The starting design is a 76-residue minibinder that lays its third helix across a mostly helical face of an AcrR family transcriptional regulator from Sphaerisporangium. Its first helix and the preceding loop also touch the target.

Target sequence: MATKPYRSVWARDTAPKPGREQPALSRTQIVRAAIELLDAEGLDSLSMRRLGARLGAGATSIYWHVATKDDLLELVLDEVYAEDGFPGAVASPTWREAATRFAYGLRQALFQHPWAAQLVSAMPSIGPNALKVMNNLMTAFGKGGFTGRTLDYGVAAVVAYTLGATTPEVGLLTKVGGTEAAEQKWYDAMQEQVEVAAADYPELRCRYAGYAPSEIATTRALSFEFGLTSMLDGLEARLRRDEDGREIHRAAGEGAGTPSPADHSA

Starting binder: SIEVFTGFDSFDPAHEKLFEYFFKNQDILKELQERVEDEGTVTVTFEADGQTYEFTLDKMDLYRLGYLVQEKELRQ

Predicted complex (target, then binder):
């Protein structure tokens, strides 16, 4: 019994088109309609049949462009990175600005398209738009002085923090009906239950009993900003320690084996 | 008396008042975002709960505040 390796729609060879008919629909029209359906009804409501009905088209026209639902989901996920005003699609002057734009861009996209939060963890983001955003971020880190593993780990930290902080918030917001008021009611209703559950845990009890933010959405936004800024400050501190080490080594006049960052821009 | 700050720090409770001020006065935030490109830093003064606050903000402070305001707006 053999399993097939996953094959991304972005990795497939586009066969030549001998005698090819021009379909009535374009791939772009199909992807846009899929995003509208996903935004309106969620990930579980998407099927190729429902998409055809929404487009007023037969399934054959859709299958001409998109062989499977998973192929479609890869395509629609990549369009999130192509949205007008996605901050990471444009190069940034500093690595901190690039990281900040990427983190908020992805966070905002996940709130606008909650289904994308499920997909980012379930399939590769190797479409051209995602790759452009990632390349811009990595380029900015390189120009900021990050090299080798430090560059990879720094970029990974930004991605992981953004996803880890945002995905649970999107999930809860979606579950309780999508409004700040509904989320606040859920939080208020859970408060007494949490206090009982935390009775034997003094620090948790203190935090739950004494905390009453005026708006849960404000608290979460400020918490995200605090964590992002703290992480970037930590990355900057690591960068400065590495630069100090290279300056000491270089000033000692040794033929240093330490790679010189060609685009050191700090 | 006036409380005076340099920069935006989401850890400081007084800075939550700055965020709320810009959420209620988004036109002022947009104006300052435009001015900071030329001026490097900008200063905003406002009153909240009987206290006067003054913040001196750079481009990145205003960027971060802009994202916070936009997120709250989208969730309304």
């Amino acid at each position: 019994m053999a399993t097939k390796p996953y094959r991304s729609v972005w990795a497939r060879d586009t066969a030549p088109k001998p005698g090819r008919e021009q379909p009535a629909l374009s791939r772009t029209q199909i992807v846009r309609a899929a995003i509208e359906l996903l935004d309106a009804e969620g990930l579980d409501s998407l099927s190729m049949r429902r998409l055809g009905a929404r487009l007023g088209a037969g399934a054959t026209s859709i299958y001409w462009h998109v062989a499977t639902k998973d192929d479609l989901l890869e395509l629609v996920l990549d369009e999130v990175y192509a949205e007008d005003g996605f901050p990471g699609a444009v190069a940034s002057p500093t690595w901190r600005e690039a990281a900040t734009r990427f983190a908020y861009g992805l966070r905002q996209a996940l709130f606008q398209h909650p289904w994308a939060a499920q997909l980012v963890s379930a399939m590769p983001s190797i479409g051209p738009n995602a790759l452009k955003v990632m390349n811009n971020l990595m380029t900015a880190f390189g120009k900021g002085g990050f090299t080798g593993r430090t560059l990879d780990y720094g970029v990974a930290a930004v991605v992981a923090y953004t996803l880890g902080a945002t995905t649970p918030e999107v999930g809860l917001l979606t579950k309780v009906g999508g409004t700040e008021a509904a989320e606040q009611k859920w939080y208020d209703a859970m408060q007494e239950q949490v206090e009982v559950a935390a009775a034997d845990y003094p620090e948790l009890r203190c935090r739950y009993a004494g905390y009453a933010p005026s708006e849960i959405a404000t608290t979460r936004a400020l918490s995200f900003e605090f964590g992002l800024t703290s992480m970037l400050d930590g990355l900057e501190a690591r960068l400065r320690r590495d630069e100090d080490g290279r300056e000491i080594h270089r000033a000692a006049g040794e033929g240093a084996g330490t790679p010189s960052p060609a685009d050191h821009s700090a | 008396s006036i409380e005076v700050f340099t920069g935006f720090d989401s850890f400081d409770p007084a800075h939550e008042k700055l965020f709320e001020y810009f959420f209620k006065n988004q036109d002022i935030l947009k104006e300052l975002q435009e001015r900071v490109e030329d001026e490097g830093t900008v200063t905003v003064t406002f009153e909240a709960d009987g206290q006067t606050y003054e913040f001196t903000l750079d481009k990145m402070d205003l960027y971060r505040l802009g994202y916070l305001v936009q997120e709250k707006e989208l969730r309304q």

Every structure and outcome here is computed, and none comes from a measurement. Mutations are always in the binder, and every residue numbered above 76 belongs to the target.

Problem: Binder S10, in the loop, lies against target E225 and hydrogen-bonds to the backbone of F226. What does S10A do?

Solution: It is predicted to be neutral, so serine stays. Alanine cannot make the side-chain hydrogen bond but rests on both E225 and F226, which may compensate.

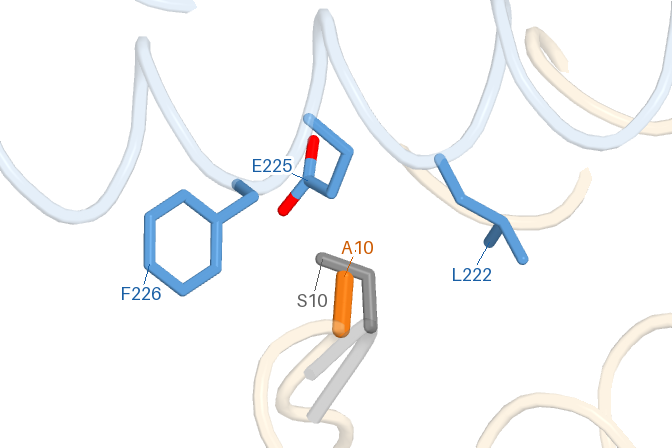
S10A beside target L222, E225 and F226, with the old side chain gray, the new one orange and target residues blue. Here and below, any dashes link polar atoms that lie close in one sampled model; the description keeps to bonds found in a majority of the models.

Problem: The next loop residue, F11, sits against target F226. How does F11A, which removes the ring, compare?

Solution: It ranks better and becomes the running best. Alanine still touches F226, while binder S10 gains a hydrogen bond to E225 and binder R64 gains one to T229. A smaller side chain may let these partners settle more closely.

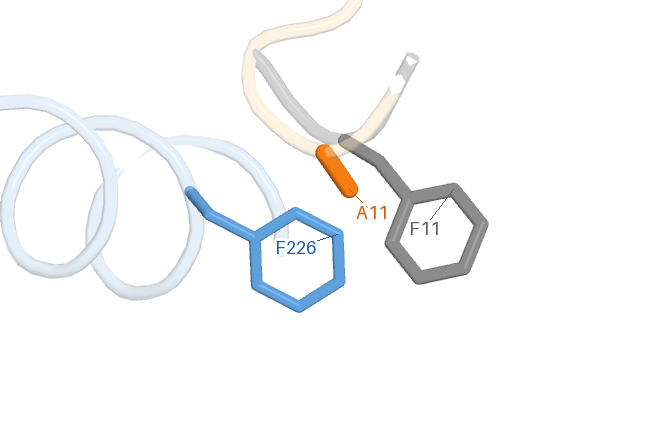
F11A beside target F226.

Problem: L74, late in helix 3, leans on target Q108. What follows from the polar substitution L74N?

Solution: The design ranks about the same, and leucine is retained. Asparagine only grazes Q108, and binder Q70 loses its hydrogen bond to that residue, suggesting that these contacts matter little.

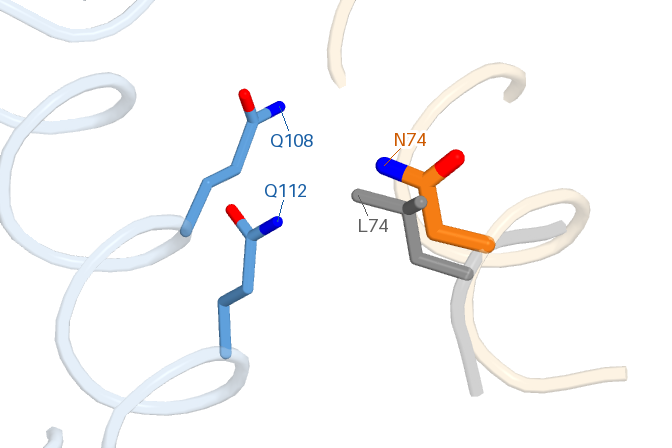
L74N near target Q108 and Q112.

Problem: Y63, also in helix 3, contacts target E97. How does Y63I fare?

Solution: It is superior by the score and is carried forward. Isoleucine keeps the E97 contact, and binder M60 now reaches target R96. Removing the ring may ease the fit of this part of the helix.

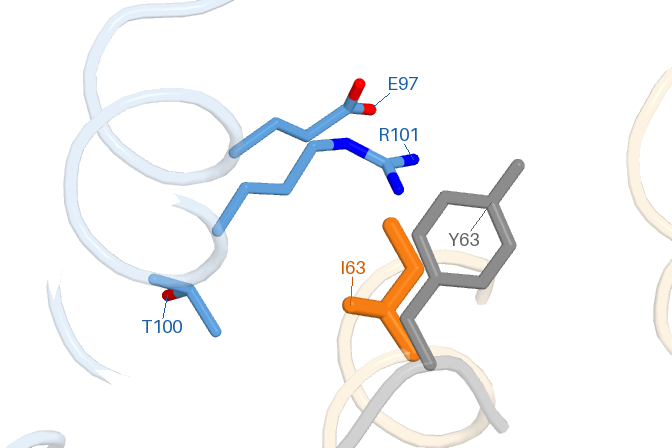
Y63I near target E97, T100 and R101.

Problem: R75, at the end of helix 3, touches target F111 and forms a salt bridge with E183, but lies near the similarly positive R107. What is the effect of R75V?

Solution: This round is predicted to be neutral, leaving the running best unchanged. Valine only brushes E180, A217 and R220. Relief from charge repulsion may be offset by losing the salt bridge and the F111 contact.

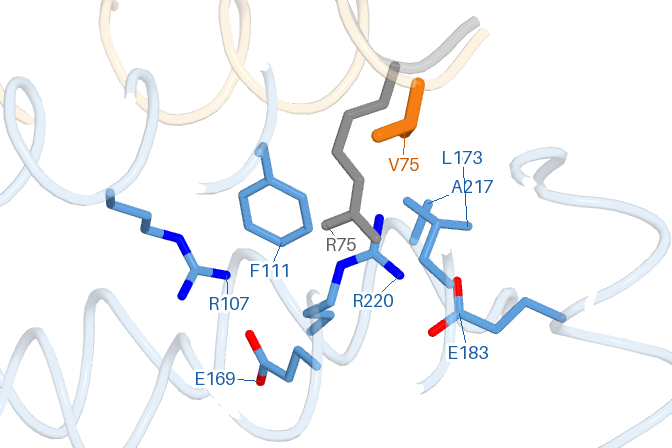
R75V among target residues including R107, F111, E183, A217 and R220.

Problem: In the running best, S10 hydrogen-bonds to target E225 as well as to the F226 backbone. What does S10A do in this setting?

Solution: By the model, the variant is about as likely to bind, and serine stays. Alanine gives up both bonds but nestles against L222, E225 and F226, so a snug fit seems able to replace them.

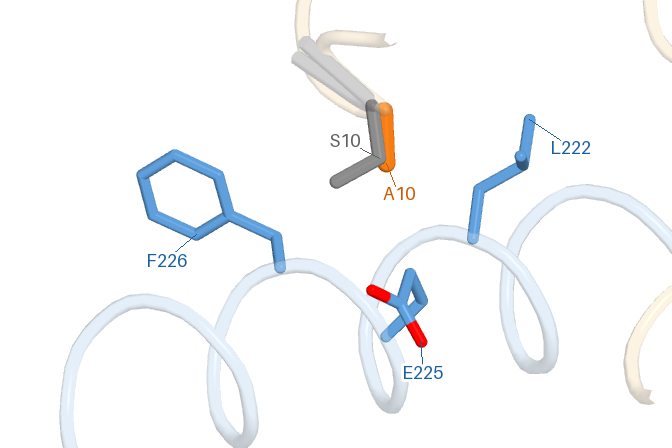
S10A with target L222, E225 and F226.

Problem: R75 still meets target F111 and E183, with R107 close by. What happens with R75L?

Solution: The mutation is predicted to be beneficial and joins the running best. Leucine loses the salt bridge and the repulsion, as valine does, but keeps the contact with F111. Its extra reach toward that aromatic ring probably explains the difference. Binder E16 and L74 also pick up contacts with T218 and Q108, respectively.

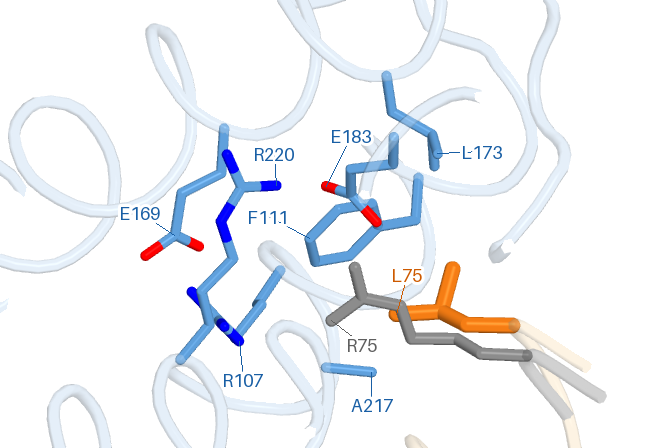
R75L among target residues including R107, F111, L173 and E183.

Problem: F55, on the binder's third strand, makes no lasting contact with the target. Where does F55A rank?

Solution: It ranks about level with the running best and is not adopted. Alanine is likewise clear of the target, which may be why the change has so little effect.

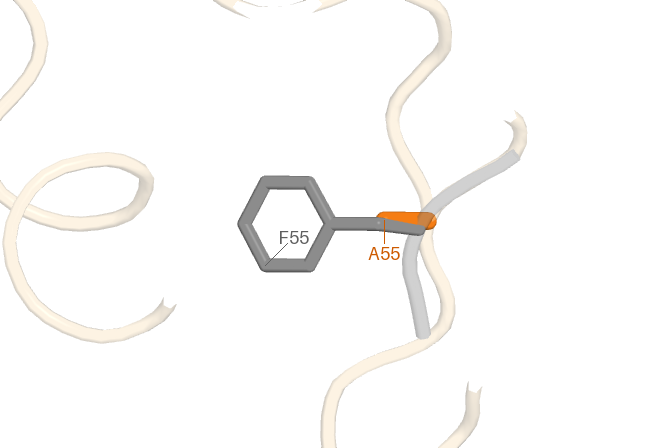
F55A, with no target residue close enough to be drawn.

Problem: F8, in the loop, only skims target L222 and E225. What comes of F8L?

Solution: It ranks worse, so phenylalanine remains. Leucine just reaches E225, binder F19 loses contact with L222, and binder E20 comes near the similarly negative E215. The direct contacts hardly explain the result, though the ring may help position the loop and first helix.

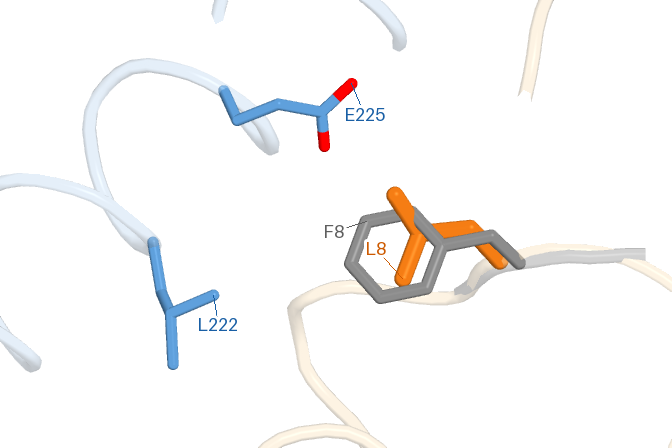
F8L near target L222 and E225.

Problem: E71, in helix 3, lies against target R107 and forms a salt bridge with it. How does the charge reversal E71R fare?

Solution: The variant is far less likely to bind, by the model, and is set aside. Arginine finds a salt bridge with E169 and touches F111, but puts a positive charge beside R107. Binder E16, F19 and K59 also lose contacts. Turning attraction into repulsion probably outweighs the new pairing.

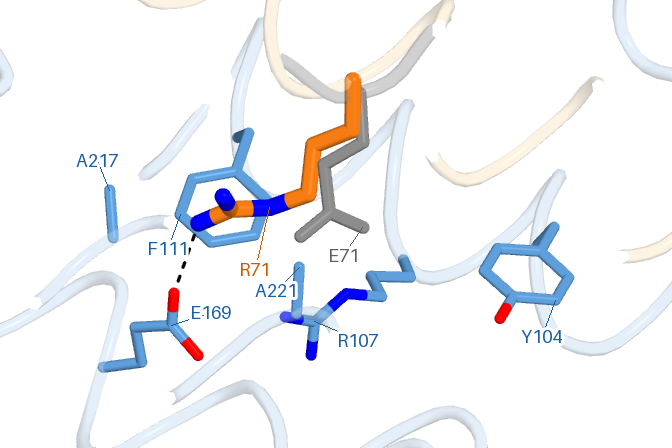
E71R among target residues including R107, F111 and E169.

Problem: The neighbouring K72 forms a salt bridge with target E215. What does K72G do?

Solution: It is inferior by the score, and lysine is kept. Glycine makes no stable contact with the target. The missing salt bridge is a likely cause, and glycine's flexibility may also loosen the helix.

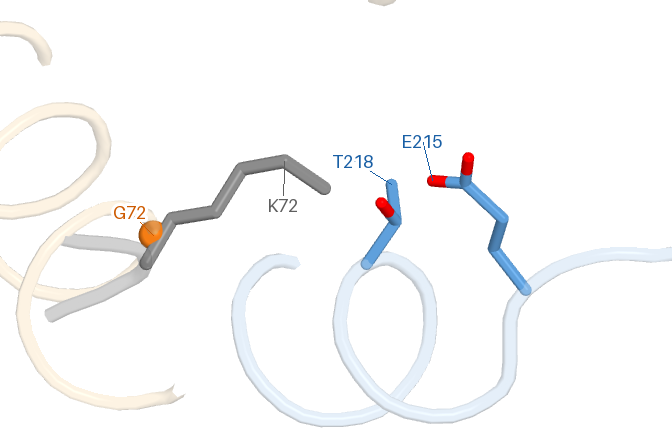
K72G near target E215 and T218.

Problem: S10 now rests on target L222 and E225, with hydrogen bonds to E225 and the F226 backbone. How does S10H compare?

Solution: It ranks far worse and is dropped. Histidine touches L222 and F226 but makes neither bond, and binder A11 loses its contact with F226. Since alanine gives up the same bonds without penalty, the bulk of histidine is the likelier cause.

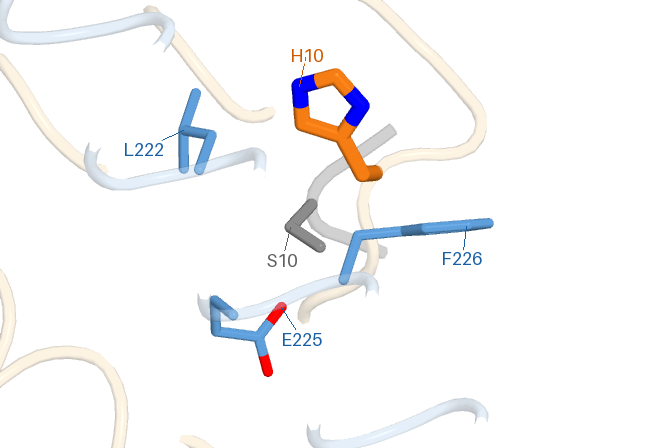
S10H beside target L222, E225 and F226.

Problem: R64, midway along helix 3, forms a salt bridge with target E225 and a hydrogen bond with T229. What is the outcome of R64T?

Solution: It is predicted to be deleterious, so arginine stays. Threonine still touches E225 but makes neither polar interaction, and binder S10 loses its bond to the F226 backbone. A short, uncharged side chain seems unable to stand in for arginine.

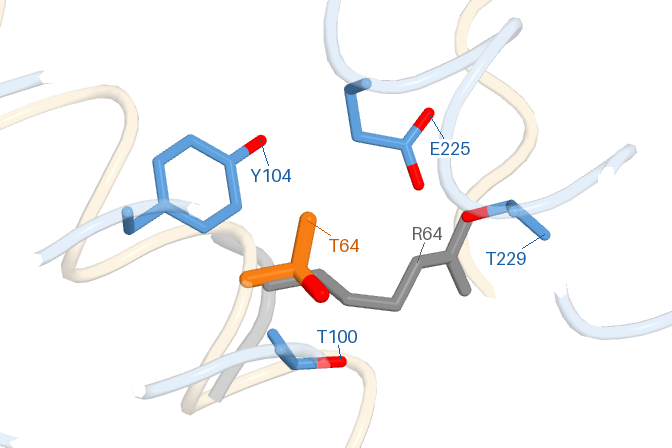
R64T near target T100, Y104, E225 and T229.

Problem: With R64 still paired to target E225 and T229, what about the hydrophobic substitution R64I?

Solution: This variant is less likely to bind than the running best, by the model, and is not kept. Isoleucine rests on E225 but loses the same polar interactions as threonine. Together, the two rounds suggest that arginine's charge and length matter here.

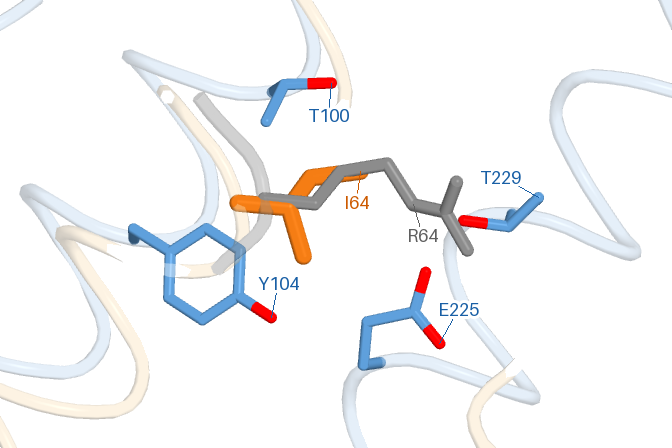
R64I near target T100, Y104, E225 and T229.

Problem: Y67, a helical turn further on, lies among target P87, T100, R101 and Y104. What does Y67S do?

Solution: The design ranks worse, and tyrosine is retained. Serine reaches only Y104. Both side chains carry a hydroxyl, so the broad surface of the ring is probably what is missed.

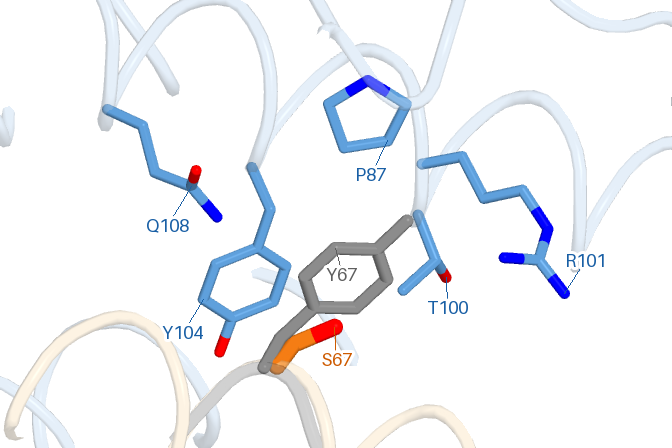
Y67S among target P87, T100, R101, Y104 and Q108.

The best design overall carries F11A, Y63I and R75L. It ranks far better than the start, and its interface is predicted with confidence.

Final binder: SIEVFTGFDSADPAHEKLFEYFFKNQDILKELQERVEDEGTVTVTFEADGQTYEFTLDKMDLIRLGYLVQEKELLQ

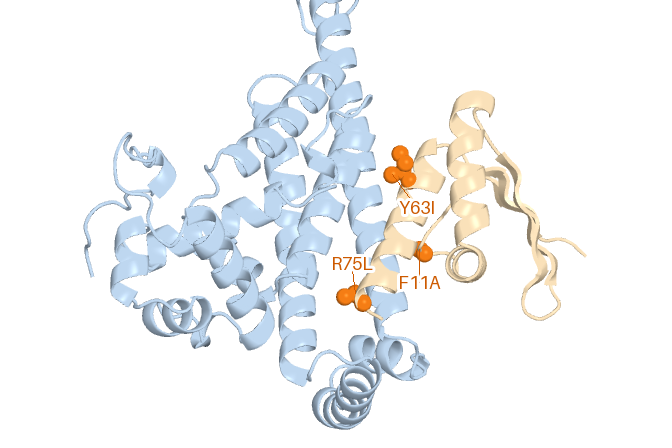
The final complex, with the target pale blue, the binder pale orange and the side chains changed by F11A, Y63I and R75L as orange spheres.

Against this target, the predictions favor a third helix with matching charges: binder R64 for target E225, E71 for R107 and K72 for E215. On the same helix they favor an aromatic ring at 67, isoleucine over tyrosine at 63, and at 75 an uncharged side chain long enough to reach target F111, such as leucine. In the loop, they prefer serine or alanine at 10, alanine over phenylalanine at 11, and phenylalanine over leucine at 8. Binder positions 55 and 74 tolerate the changes tried. The things to avoid are bulk at 10, a positive charge at 71, glycine at 72, and shorter side chains that give up the contacts at 64 and 67.